Client: My target is a disulfide oxidoreductase. What is the site like?

Consultant: It combines a helical face with neighbouring loops, mixing aromatic and charged side chains. All the structures and binding outcomes we discuss come from a model, not from measurement.

Client: The target sequence is: MELTVYGAEAVCASCVQAPPSKATAEWLEAALLRKFGKSVTVRYVDVNKPATDEDRYYCGKILEDAYFYPLVVAGNEVLGEGFISLKPVVQYYTRQGLIPLEQKTDTP

My starting antibody Fv is: VH: QVQLQQSGPRLVRPSQTLSLTCAISGDSVDTDLIPWSWIRQSPSRGLEWLGRTILLLRWSNDYAVSVKSRITVNPDTSRNQFTLQLNSVTPEDTALYYCARAAEGDYPYAQSLAYWGQGTLVTVSS VL: QSALTQPASVSGSPGQSITISCTGTSSDVGGLAPVSWYQQHPDKAPKVLLYEASKRPSGVSSRFSGSKSGNTASLTISGLQAEDQADYHCSSYAGGPFAVFGGGTKLTVL

Modelled complex:
Amino acid sequence: MELTVYGAEAVCASCVQAPPSKATAEWLEAALLRKFGKSVTVRYVDVNKPATDEDRYYCGKILEDAYFYPLVVAGNEVLGEGFISLKPVVQYYTRQGLIPLEQKTDTP
Amino acid sequence: QVQLQQSGPRLVRPSQTLSLTCAISGDSVDTDLIPWSWIRQSPSRGLEWLGRTILLLRWSNDYAVSVKSRITVNPDTSRNQFTLQLNSVTPEDTALYYCARAAEGDYPYAQSLAYWGQGTLVTVSS
Amino acid sequence: QSALTQPASVSGSPGQSITISCTGTSSDVGGLAPVSWYQQHPDKAPKVLLYEASKRPSGVSSRFSGSKSGNTASLTISGLQAEDQADYHCSSYAGGPFAVFGGGTKLTVL
Repeated sequence: MELTVYGAEAVCASCVQAPPSKATAEWLEAALLRKFGKSVTVRYVDVNKPATDEDRYYCGKILEDAYFYPLVVAGNEVLGEGFISLKPVVQYYTRQGLIPLEQKTDTP
Repeated sequence: QVQLQQSGPRLVRPSQTLSLTCAISGDSVDTDLIPWSWIRQSPSRGLEWLGRTILLLRWSNDYAVSVKSRITVNPDTSRNQFTLQLNSVTPEDTALYYCARAAEGDYPYAQSLAYWGQGTLVTVSS
Repeated sequence: QSALTQPASVSGSPGQSITISCTGTSSDVGGLAPVSWYQQHPDKAPKVLLYEASKRPSGVSSRFSGSKSGNTASLTISGLQAEDQADYHCSSYAGGPFAVFGGGTKLTVL
């Protein structure tokens, strides 16, 4: 299963600051590897370099200011924008039938 | 019961390197996705975040712009600790230094600082 | 430019409610970045009171509540008690991974 992060590294005139888009993608890749193993891959797409029809749609939405980057998408569903929360992403893949790898949940 | 125990010298001369250690119990420094941070506090500047280290696919560091040229934060997995080195100190670096571990969080790079060391007052003076 | 603005001091009597403000910009407090609040008693390390603007960790009294509107986050302490006398710090994030703190507020309970 694939998760796509759309982003840009511009200094941005936006009124919202978020973590760098590539750093967000790297963090998500590490987090999802821990939660689900290699069952989820993370793809980063520069908003100015879309490769697919889906990419052109979401990159267009970002360029129109309809979404903030970094924008996280899987299965044509927006899972977050700007400051990405891991919880909606984990919930999405759990709904898709992935079973989280066991964690040390007994720590205080 | 995560606990952070600080150690290091309390007096450092100008132009020298300030070195502090934060020993971890109840957790491992190489726990993935957990920021390990240094913060300092002074009467004139209040709390000031200095930097952190985090294990993602590999170790990654971020430092406050004000100290970026002089700071290093290093994990030490064999001793289960992380260190602060601040080079070329001046009296302006006199402060109470804290280490901190972020909470497990839903946000990349934006977790609250849930566990703090006891603090180390460092004086930079001749 | 990333410092958050707090009043230097506030005071209240036992049983009253007080509010401490934390003002930033649309790039931190006013944006999507989470806001945290810390309580610090004399000679002690800071302790998390609130995270994500209004959420309480386990063990934090419901007398502590938070909100955010525009570029300002607020910490409200209801039913003020003598033990609430402490310094209070807000924090957020600027430019991505860079934590920023407010200047701190000294609360005096009269």

Consultant: Let's use H: for the heavy chain, L: for the light chain and no prefix for the target, numbering each sequentially.

Client: H:P108 rests on W27, and H:Y109 on P19, A23 and W27. Would H:P108L with H:Y109W make the binder better?

Consultant: Probably not; predicted binding looks unchanged, so we keep the start. The leucine still meets W27, the tryptophan trades W27 for P20, and H:L56 loses E26. The extra bulk seems only to rearrange the packing.

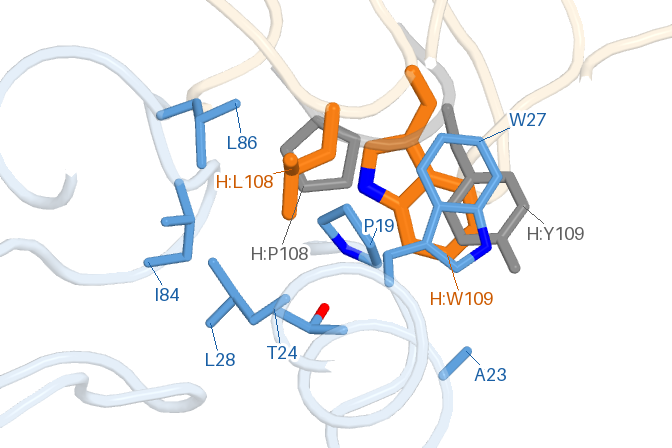
H:P108L and H:Y109W near P19, A23 and W27, with old side chains gray, new ones orange and target residues blue. These views use one predicted model apiece and draw its polar contacts as dashes; the discussion ignores those that don't recur across predictions.

Client: L:S26 grazes V16, and L:L32 lies against F83. Is L:S26F with L:L32M deleterious to binding?

Consultant: No, it is predicted to be neutral. The phenylalanine finds no lasting partner, and methionine apparently supplies much the same nonpolar contact with F83.

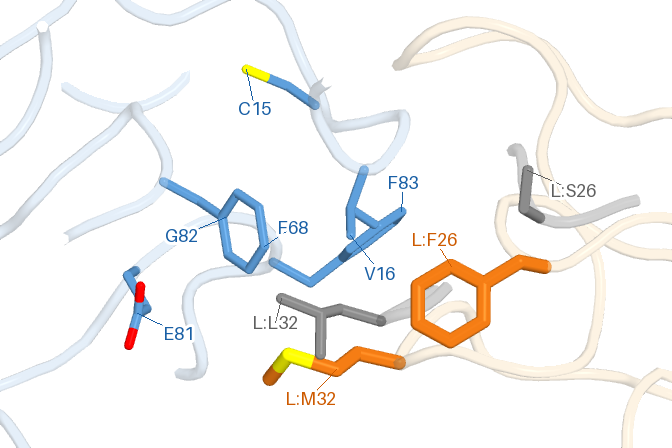
L:S26F and L:L32M, with V16 and F83.

Client: H:L56 touches E26 and W27. H:D106 touches S85 and K87 and hydrogen-bonds to L86, backbone to backbone. Frankly, is H:L56Q with H:D106A bad news?

Consultant: Yes, predicted binding suffers badly. The model cannot place this design reliably, so its contacts are unknown. Losing either nonpolar packing on W27 or a negative charge near K87 could be responsible.

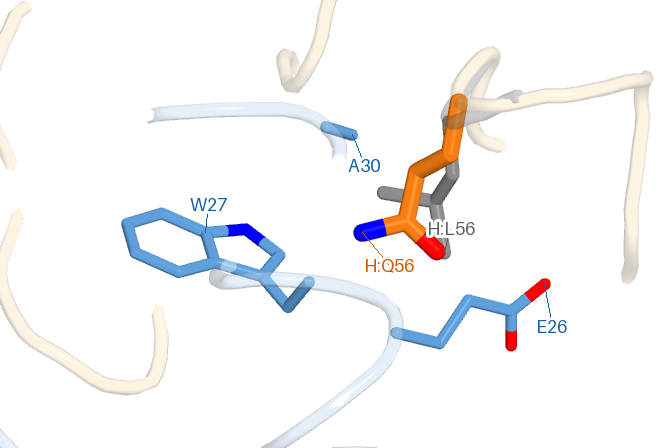
H:L56Q laid onto the earlier design's pose, beside E26, W27 and A30.

Client: L:G95 brushes Q17 and A18. Would L:G95K improve things?

Consultant: Probably not; the prediction looks worse and offers no trustworthy pose. Lysine may crowd this spot, or the loop may need glycine's flexibility.

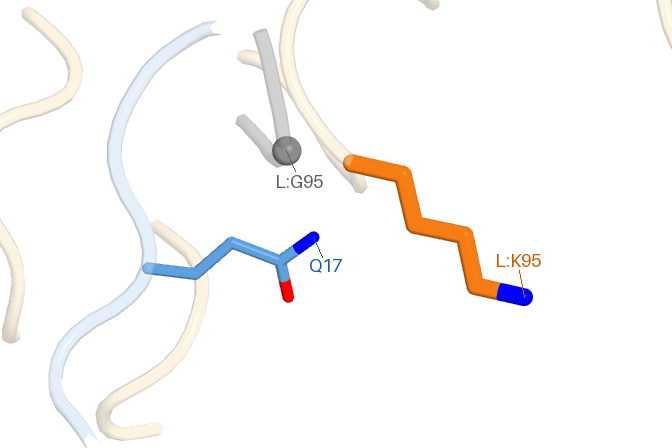
L:G95K, with Q17.

Client: H:P108 sits on W27, while L:S27 skims C15 and Q17. Is H:P108V with L:S27N deleterious?

Consultant: No, it computes as neutral. Valine keeps W27 and adds packing and a backbone hydrogen bond with I84. The asparagine hydrogen-bonds to Q17, and H:L33 reaches W27. These contacts don't explain the lack of gain.

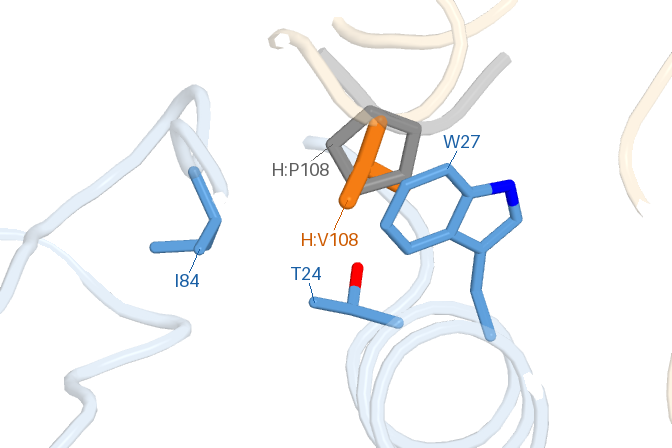
H:P108V among T24, W27 and I84.

Client: Take H:P108 on W27 again, and L:L32 on F83. Is H:P108Y with L:L32F bad news?

Consultant: No, the prediction is neutral, and the start remains the best design so far. Both rings keep those partners, but H:L56 loses E26 and W27, possibly cancelling any benefit.

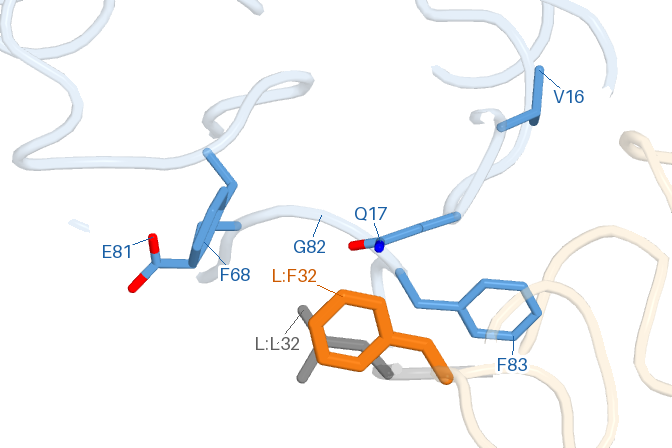
L:L32F, with F68, G82 and F83.

Client: L:P34 also lies against F83. Would L:P34F help, together with H:P108F at the W27 contact?

Consultant: Probably, yes. Predicted binding improves, and both edits carry forward. H:F108 spans A23 and W27, and L:F34 meets F83. H:Y109 shifts from A23 to P20, while H:A110 and L:A33 leave F83. The larger rings may cover the target's aromatics better, though neither edit can take sole credit.

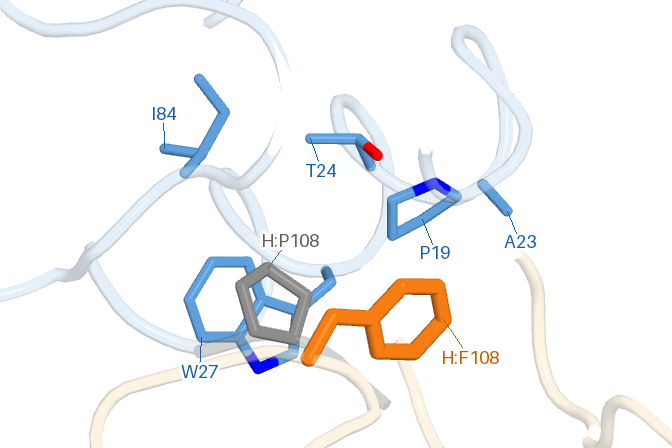
H:P108F beside A23, W27 and I84.

Client: H:S60 has no stable contact with the target. Is H:S60K deleterious?

Consultant: No, it is modelled as neutral, so the best design so far stands. Lysine only grazes A23 and E26, probably too loosely to matter. A salt bridge appears between H:D106 and K87 without evident benefit.

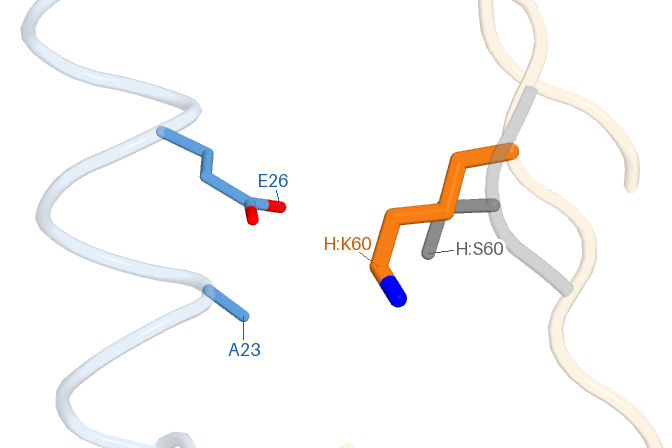
H:S60K near A23 and E26.

Client: H:L55, like H:S60, lacks a steady partner. Honestly, is H:L55K plus H:S60K bad news?

Consultant: No, good news: predicted binding rises, and we keep both. H:K55 makes no lasting contact, and H:K60 just brushes A23. Elsewhere, H:L33 gains R34, H:E104 gains packing and a backbone hydrogen bond with the target's D106, and H:Y109 loses P20. Since H:S60K alone is neutral, H:L55K or the pairing seems to matter, perhaps indirectly.

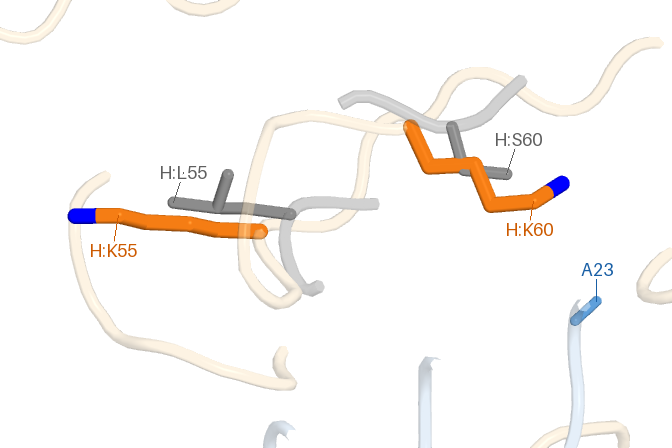
H:L55K and H:S60K, with A23.

Client: H:Y109 now touches P19 and F83 and hydrogen-bonds to the I84 backbone. Framework residue L:Y51 touches the target's P108. Would H:Y109R with L:Y51R make a better binder?

Consultant: Probably not; it looks far worse in the model, with no dependable pose. Charged, flexible arginines plausibly replace rings poorly on these nonpolar patches, but I can't separate the two edits.

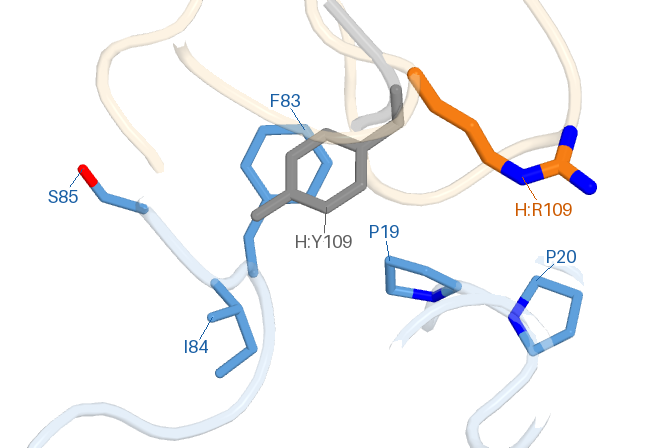
H:Y109R, with P19, F83 and I84.

Client: H:Y107 lies along F83, I84 and S85. Is H:Y107F deleterious?

Consultant: Yes, it is predicted to be. The ring keeps I84 and S85 but loses F83, while H:Y109 loses F83 and its bond to I84, gaining P20. Only a hydroxyl is removed, so that group may help position the loop.

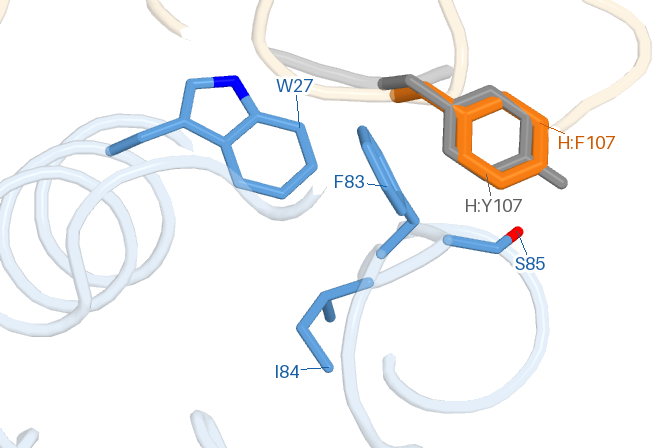
H:Y107F beside F83, I84 and S85.

Client: H:D106 bonds to the L86 backbone and leans on K87. Is H:D106E bad news?

Consultant: Yes, computed binding suffers. Glutamate keeps both contacts and adds packing and a hydrogen bond with S85, so the contacts don't explain the drop. The longer side chain may cost more to hold still.

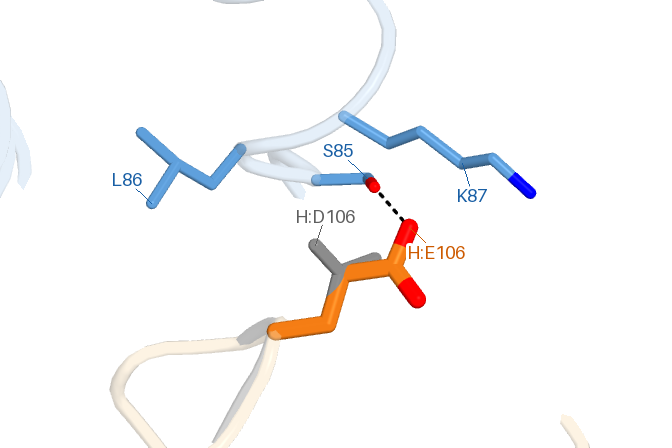
H:D106E beside S85, L86 and K87.

Client: L:P97 makes no consistent target contact. Would L:P97D make the binder better?

Consultant: Probably, yes; the prediction makes this the best design so far. Aspartate has no steady partner either, but H:Y109 gains a hydrogen bond to T24. Replacing proline may let the neighbouring loops settle differently.

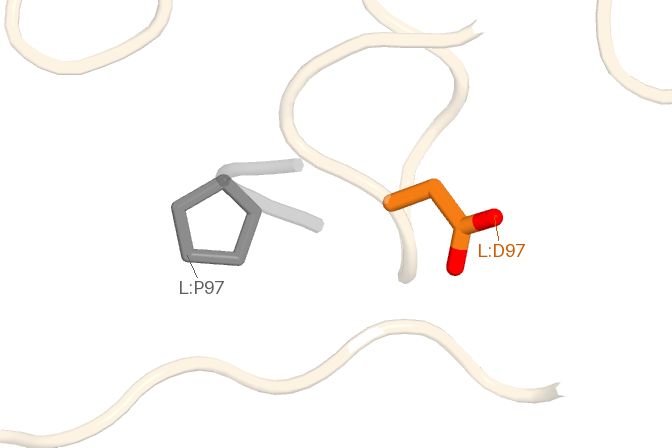
L:P97D with the old binder laid onto the new pose and no target residue close enough to draw.

Client: H:L33 touches A30, A31 and R34. H:E104 forms a salt bridge with R34 and, despite their like charges, contacts the target's D106, including a backbone hydrogen bond. Is H:L33V with H:E104D deleterious?

Consultant: Yes, severely so in the prediction. Valine keeps its partners and adds W27, but the shorter aspartate loses its hold on the target. H:Y107 also loses F83 and H:Y109 its bond to T24, though L:L32 regains F83. I suspect the lost salt bridge, but the edits come together.

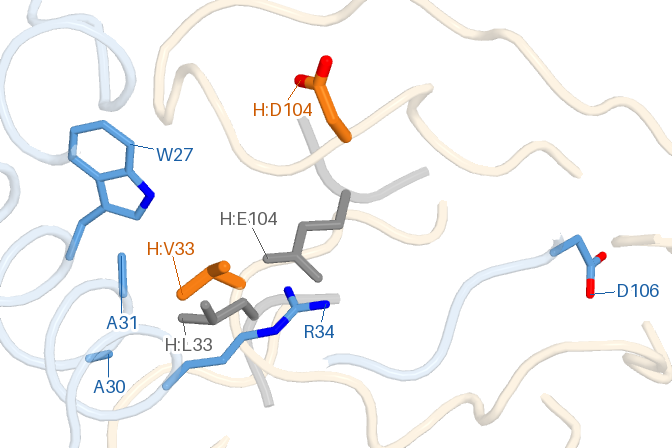
H:L33V and H:E104D, with W27, R34 and the target's D106.

Client: H:D106 meets L86 and K87, and H:Y107 covers F83 through S85. Plainly, is H:D106F with H:Y107I bad news?

Consultant: Yes, predicted binding falls sharply. Phenylalanine keeps the backbone bond and lies against L86 and K87, but isoleucine holds only S85, while L:L32 picks up F83. Losing the tyrosine's broad ring, the charge near K87, or both may account for it.

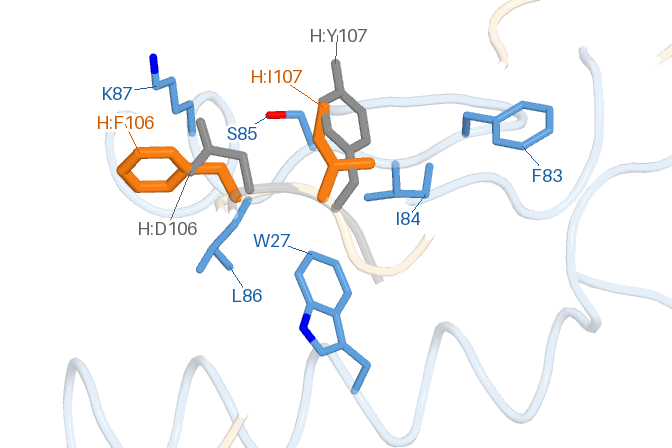
H:D106F and H:Y107I, with F83, I84, S85, L86 and K87.

Client: Which design is best overall?

Consultant: The one carrying H:L55K, H:S60K, H:P108F, L:P34F and L:P97D. It is predicted to bind far better than the start, with a confidently modelled interface.

Its sequence is: VH: QVQLQQSGPRLVRPSQTLSLTCAISGDSVDTDLIPWSWIRQSPSRGLEWLGRTIKLLRWKNDYAVSVKSRITVNPDTSRNQFTLQLNSVTPEDTALYYCARAAEGDYFYAQSLAYWGQGTLVTVSS VL: QSALTQPASVSGSPGQSITISCTGTSSDVGGLAFVSWYQQHPDKAPKVLLYEASKRPSGVSSRFSGSKSGNTASLTISGLQAEDQADYHCSSYAGGDFAVFGGGTKLTVL

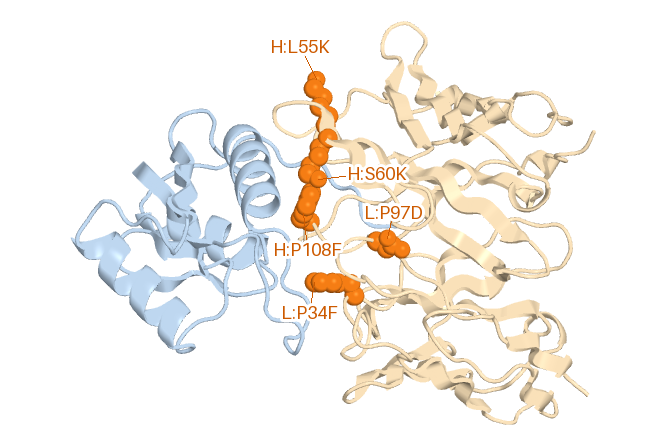
The final complex, with the target pale blue, the binder pale orange and side chains that differ from the start as orange spheres.

Client: So what does this target want from a binder?

Consultant: The predictions favor an aromatic core: H:Y107 along F83 to S85, H:F108 on A23 and W27, H:Y109 on P19 and F83 with hydrogen bonds to T24 and I84, and L:F34 and L:Y93 on F83. Nonpolar H:L33, H:L56 and H:L57 line the helix. Acids appear to need particular lengths, with aspartate at H:106 beside K87 and glutamate at H:104 reaching R34. The model also favors the paired lysines at H:55 and H:60 and aspartate at L:97, despite little direct contact.

It disfavors removing the H:Y107 hydroxyl, lengthening H:D106 or putting lysine at L:95. On the less specific evidence of paired edits, also avoid arginines at H:109 and L:51, glutamine at H:56, a nonpolar H:106 and a shorter acid at H:104.